The target was a bacterial protein with an ArsR-type helix-turn-helix domain, a fold common among DNA-binding regulators. The site was a mostly helical face, with small hydrophobic patches set among polar and basic side chains.

Target sequence: MSARGMDERIFQMHAEICKSLSSPVRLKILNSLREGEKSVEEMARRLDLPKANLSQHLAVLRQRKIVMTRRAGLNIYYKIANPKMIKACDILREVLFEQLKDGEKLVRSITKIK

The starting design was a 66-residue minibinder that met this face with two helices and an N-terminal loop.

Starting sequence: SYTGYSDAELLEMYEDGIASLSEMLDEYEREGLLDNPELRADYEEYKEYRAEGRAAIRELRRRLAA

Modelled complex:
Amino acid sequence: MSARGMDERIFQMHAEICKSLSSPVRLKILNSLREGEKSVEEMARRLDLPKANLSQHLAVLRQRKIVMTRRAGLNIYYKIANPKMIKACDILREVLFEQLKDGEKLVRSITKIK
Amino acid sequence: SYTGYSDAELLEMYEDGIASLSEMLDEYEREGLLDNPELRADYEEYKEYRAEGRAAIRELRRRLAA
């Protein structure tokens, strides 16, 4: 198996993870699970989402192994499969905030009378 | 629902979910994964979520057109 073939496969797998995160709804789901596992009912209430929409997005995250389920009797709880996913999202949010800060400084310099 | 989301915002959220589910379902079909009973059960579940999302989209579009 060539090293180039393995490199291409790894980039493809990495892109699939990124696609899973390219949804505002899915990012909100991950943020809500930061504090611990939650049921679909609890997430729907906290996120103000219809359960049908939430379930669609949870299926995407589960299929891509970003979240996992735990069964306790009749209840199903979702949790983040790897905490490093939250750290990665936090780093991306830092980049976003730095970009917004730079844009604010530019606007302020253009309108420096204020 | 008692949410802060408009019908247009909800439509976008459902369309986003549908796009992602459809891509996943296509992968299952293309990769020949349906012979595995566990993966087949997931596939059927995802189709149900997609059908529910499509029904919601039809209703939201109807309300936005009114």

All structures and binding changes here were computed, and none was observed in an experiment.

The first variant, p.Ile18Asp, replaced a residue on the binder's first helix that only grazed the target's Gln56. It was predicted to bind far less strongly than the starting design. No reliable docking emerged, and so marginal a contact does not explain the loss.

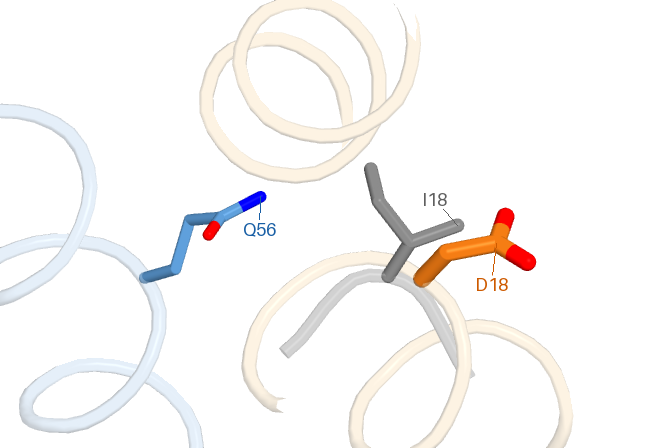
The p.Ile18Asp swap near the target's Gln56, laid onto the earlier design's pose, with the old side chain gray, the new one orange and target residues blue. Here and below, any dashes link polar atoms that lie close in one sampled model; the text follows the consensus of the predictions, so the two can differ.

In p.Met24Asp, the binder gave up a first-helix methionine that lay against the target's Val60 and Gln63. Predicted affinity was lower, and the complex could not be modelled with confidence. A short, charged side chain is probably a poor cover for valine, since it must shed water and gets no polar partner from it.

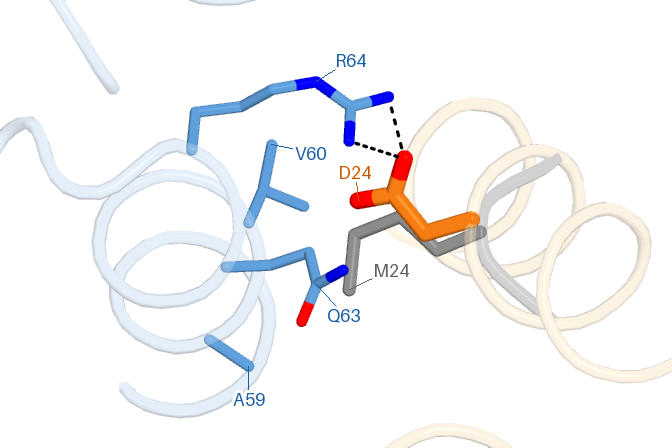
The p.Met24Asp swap with the target's Ala59, Val60, Gln63 and Arg64.

The swap p.Glu45Pro removed a second-helix glutamate that formed a salt bridge with the target's Arg62. The model made this an inferior binder, with no dependable placement. Proline lacks both the charge and the backbone NH a helix relies on, and either could have mattered.

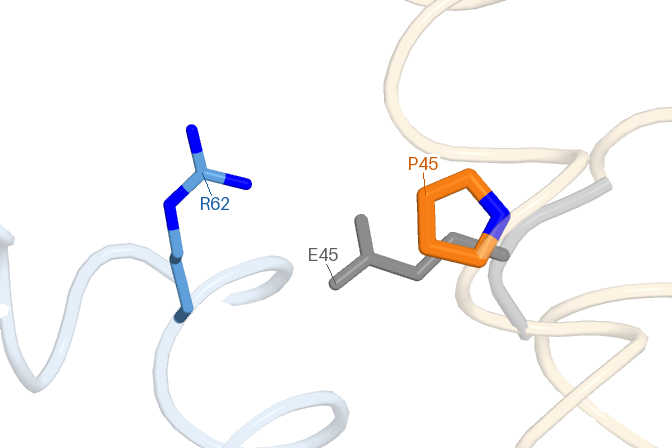
The p.Glu45Pro swap beside the target's Arg62.

In the binder's loop, p.Tyr5Trp replaced a tyrosine that hydrogen-bonded to the target's Lys28 and rested on Asp48. The variant was expected to bind less avidly than the starting design. Its position on the target was uncertain; the indole is bulkier and presumably could not reproduce the bond to lysine.

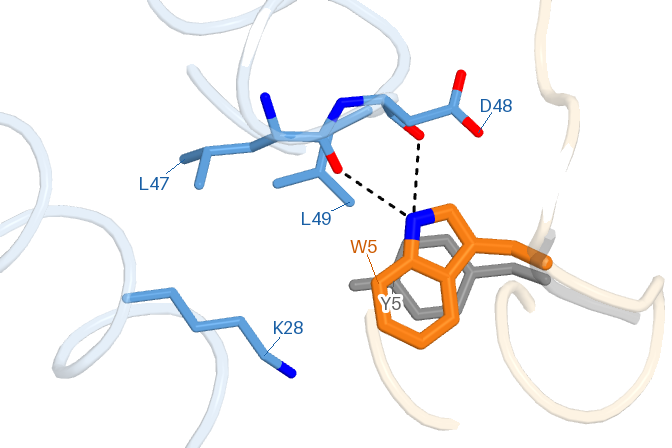
The p.Tyr5Trp swap with the target's Lys28, Leu47, Asp48 and Leu49.

At the same position, p.Tyr5Phe kept the ring that had lain on the target's Asp48 but dropped the hydroxyl. Modelled binding weakened, again without a settled complex. Together with the tryptophan result, this suggested that an aromatic ring was not enough and that the hydroxyl's bond to the target's Lys28 mattered.

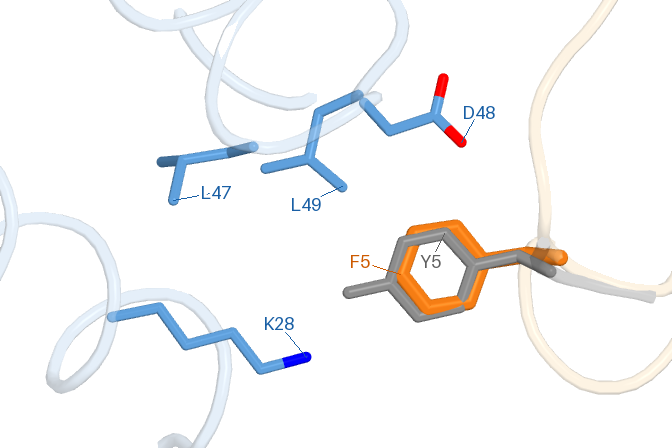
The p.Tyr5Phe swap with the target's Lys28, Leu47, Asp48 and Leu49.

With p.Met24Ile, the methionine over the target's Val60 and Gln63 became a branched hydrophobe. This variant outperformed the starting design in the prediction and became the best design so far. Ile24 kept both partners, while the binder's Leu21 reached the target's Val60 and its Asp16 gained a salt bridge to the target's Arg26. Unlike aspartate, isoleucine preserved the nonpolar cover, and its compact shape may have let the helix sit more snugly.

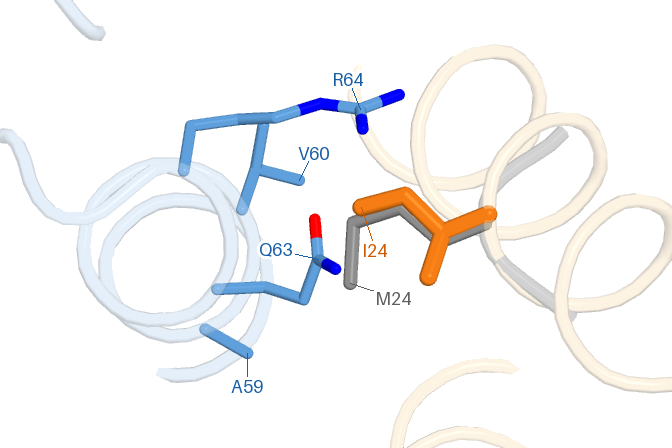
The p.Met24Ile swap with the target's Ala59, Val60, Gln63 and Arg64.

On that background, p.Tyr14Met exchanged a first-helix ring that leaned on the target's Ala52 and Asn53. The variant was computed to bind much less strongly than the best design so far, and gave no trustworthy complex. A flexible methionine probably could not replace the broad, rigid face of tyrosine.

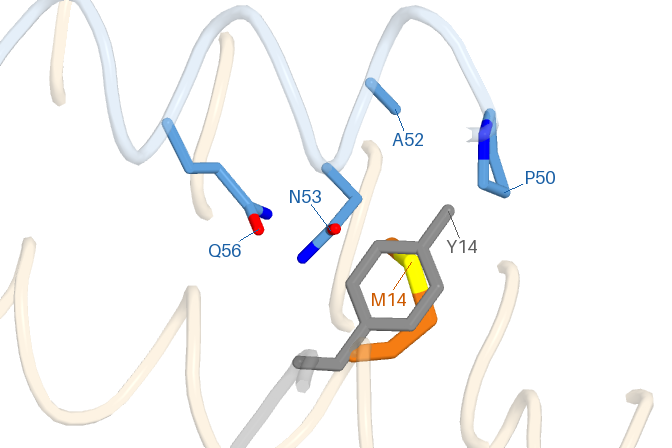
The p.Tyr14Met swap with the target's Pro50, Ala52, Asn53 and Gln56.

The swap p.Glu52Tyr put a ring on the second helix, where the binder's glutamate had just brushed the target's Ala52. Predicted affinity fell below that of the best design so far. The tyrosine found no lasting partner on the target, so its bulk apparently bought nothing, though the contacts do not explain the decline.

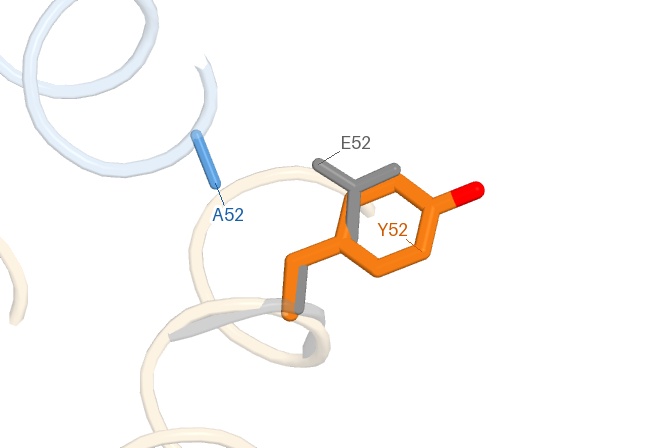
The p.Glu52Tyr swap near the target's Ala52.

One residue along, p.Gly53Pro replaced a binder glycine that scarcely met the target's Gln56. The result was modelled as an inferior binder. Proline did settle against the target's Ala52 and Gln56, but the binder's Met13 lost its backbone hydrogen bond with His57, Tyr14 left Ala52, and Asp16 lost its salt bridge to Arg26. The proline may have distorted the second helix and displaced the first.

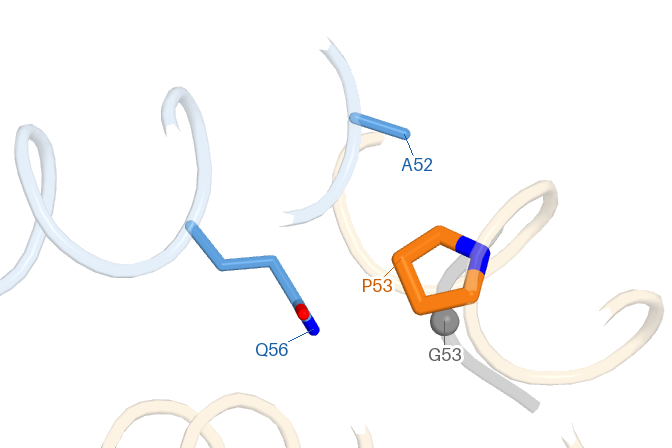
The p.Gly53Pro swap with the target's Ala52 and Gln56.

The variant p.Asp16Tyr altered a first-helix aspartate that hydrogen-bonded to the target's Ser23, paired with Arg26 and touched His57. It was expected to bind far less avidly than the best design so far, and could not be docked reliably. This polar, basic spot seems suited to a small carboxylate, whereas tyrosine is large and neutral.

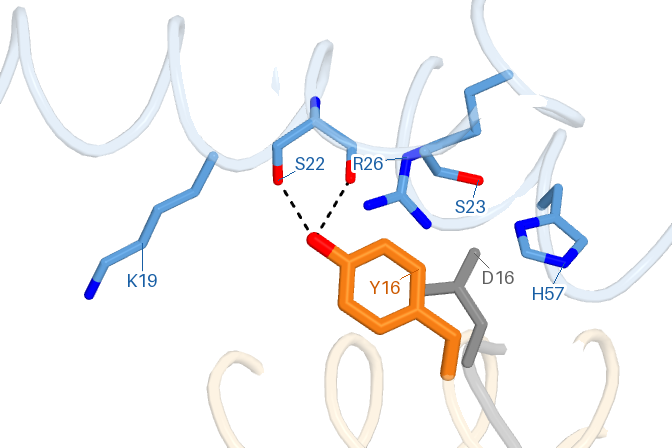
The p.Asp16Tyr swap with the target's Lys19, Ser22, Ser23, Arg26 and His57.

A helical turn later, p.Ser20Arg replaced a binder serine that hydrogen-bonded to the target's Arg26 and sat against Val60. Predicted binding weakened sharply, and no convincing arrangement remained. Arginine probably crowded the space while bringing positive charge up to the target's Arg26 and Lys19.

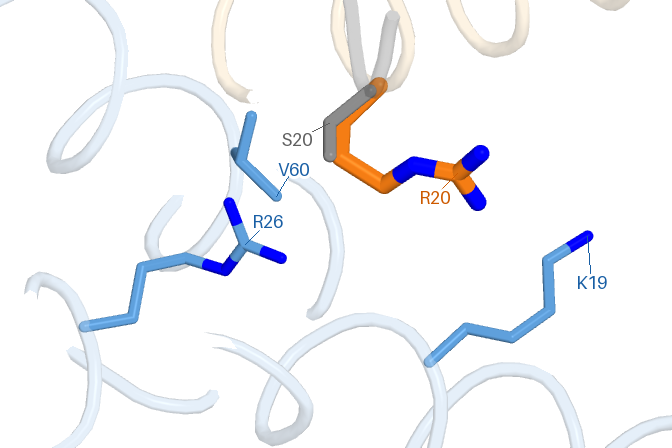
The p.Ser20Arg swap with the target's Lys19, Arg26 and Val60.

In p.Met13Arg, the binder lost a methionine that nestled against the target's Val25 and Leu49, at a position making backbone hydrogen bonds with Asn53 and His57. The variant underperformed the best design so far by a wide computed margin, with its docking unresolved. Forcing a charge into a hydrophobic patch, close to the target's Lys28, was the likely cost.

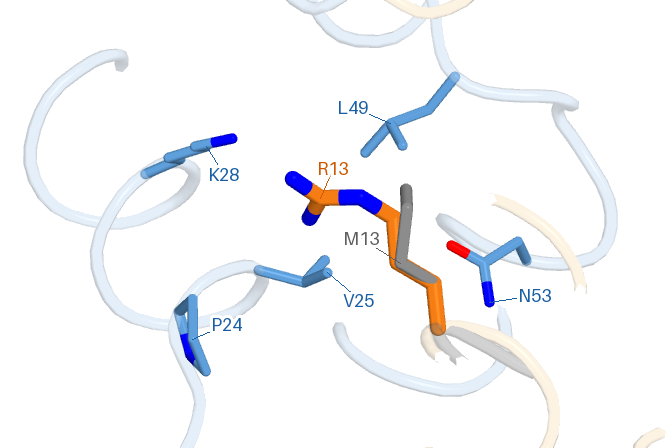
The p.Met13Arg swap laid onto the earlier design's pose, with the target's Pro24, Val25, Lys28, Leu49 and Asn53.

The double variant p.Tyr46Asn + p.Glu52Phe changed two second-helix residues: the tyrosine had covered the target's Ala59 and Gln63, and the glutamate had grazed Ala52. It was predicted to bind much less strongly than the best design so far, and yielded no dependable complex. Losing the ring at 46 is a plausible cause, but a ring at 52 had already fared poorly, so the blame cannot be apportioned.

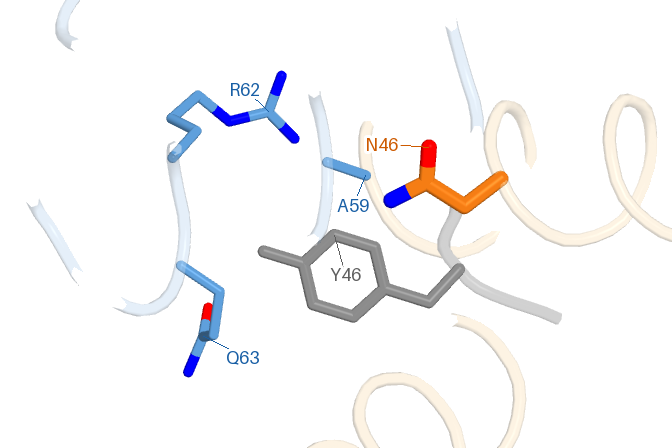
The p.Tyr46Asn swap with the target's Ala59, Arg62 and Gln63.

Another pair, p.Ile18Asp + p.Tyr28Met, changed the binder's isoleucine at the fringe of the target's Gln56 and a first-helix tyrosine resting on Gln63. Predicted affinity was higher, and this became the best design so far. Asp18 still only skimmed Gln56, and Met28 stayed on Gln63. The binder's Tyr14 gained a backbone hydrogen bond with Gln56 and its Tyr46 a hydrogen bond to Gln63, while Leu21 left Gln56 and Val60 and Asp16 lost its salt bridge to Arg26.

The interface seems to have shifted as a whole. Asp18 alone had done very poorly in the starting design, so its effect apparently depended on Met28, Ile24 or both. Met28 was never tested alone, and neither swap can take the credit.

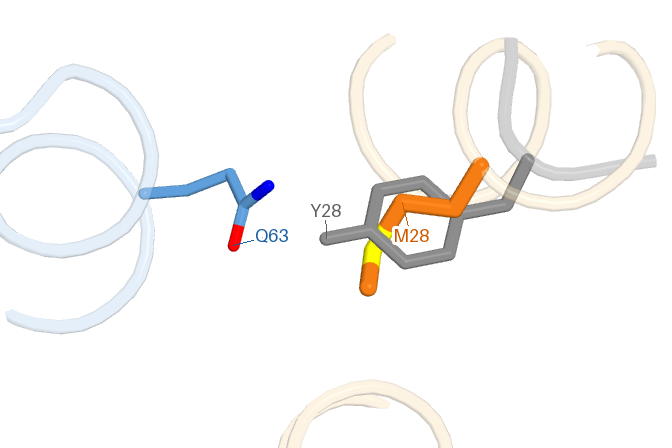
The p.Tyr28Met swap beside the target's Gln63.

Building on this, p.Tyr49Ile replaced a second-helix ring that lay across the target's Ser55 and Ala59. The model made it a superior binder, and it took over as the best design so far. Ile49 touched the target's Ser55 and Gln56, and the binder's Glu52 came to rest on the target's Ala52. The smaller hydrophobe may have let this part of the helix draw closer.

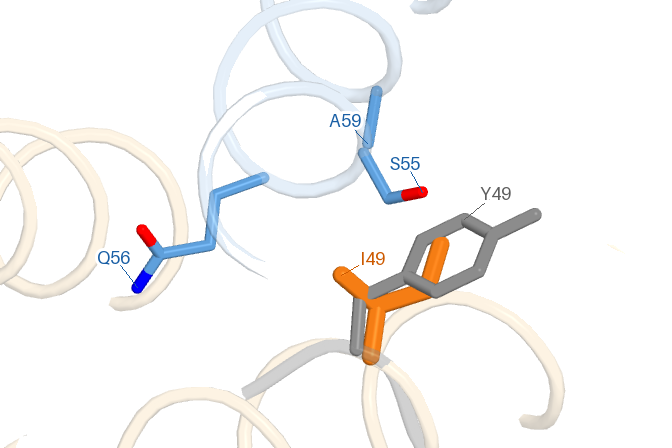
The p.Tyr49Ile swap with the target's Ser55, Gln56 and Ala59.

The swap p.Tyr46Arg replaced the binder ring that covered the target's Ala59 and Gln63 and hydrogen-bonded to the latter. The variant was expected to bind less avidly than the best design so far. Arginine kept both interactions with Gln63, and the binder's Thr3 picked up the target's Pro50, but Ala59 was uncovered and the new charge stood close to the target's Arg62. Repulsion and lost packing probably both contributed; the asparagine tried earlier had also lacked the ring.

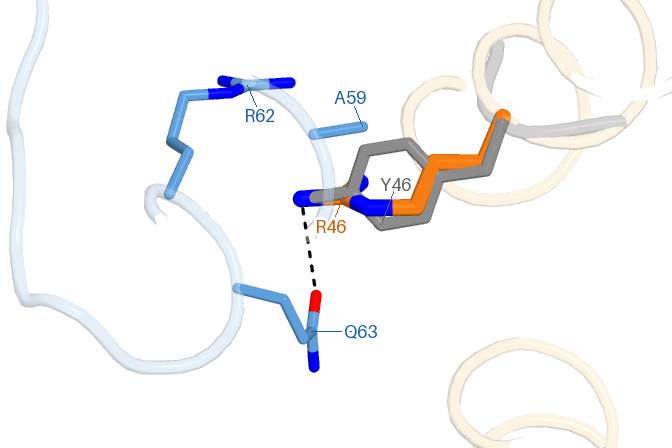
The p.Tyr46Arg swap with the target's Ala59, Arg62 and Gln63.

The best design overall therefore carried p.Ile18Asp + p.Met24Ile + p.Tyr28Met + p.Tyr49Ile. It was predicted to bind far more strongly than the starting design, through a confidently modelled interface.

Final sequence: SYTGYSDAELLEMYEDGDASLSEILDEMEREGLLDNPELRADYEEYKEIRAEGRAAIRELRRRLAA

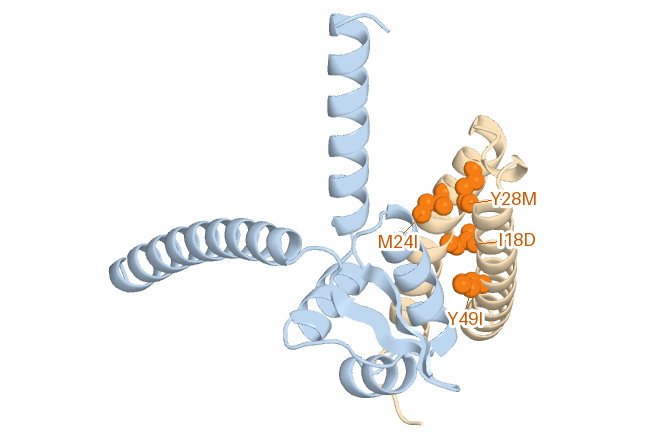
The whole final complex, with the target pale blue, the binder pale orange and the side chains that differ from the start as orange spheres.

For this target, the predictions favor a binder whose first helix covers the nonpolar patches: Met13 on the target's Val25 and Leu49, the Tyr14 ring on Pro50, Ala52 and Asn53, and a compact hydrophobe such as Ile24 on Val60 and Gln63. Between these, they favor small polar residues, with the binder's Asp16 at the target's Ser23 and His57 and its Ser20 at Arg26. In the loop, Tyr5 appears to need its hydroxyl for the target's Lys28.

On the second helix, they favor tyrosine at 46, against the target's Ala59 and Gln63, and the smaller isoleucine at 49, against Ser55 and Gln56. In the final model, binder acids also met the basic rim, with Glu23 at the target's Lys19, Glu27 at Arg64, and Asp42 and Glu45 at Arg62, although only Glu45 was probed. The predictions argue against charge on the hydrophobic patches, arginine near the target's own basic residues, rings at binder positions 16 and 52, and proline within the second helix.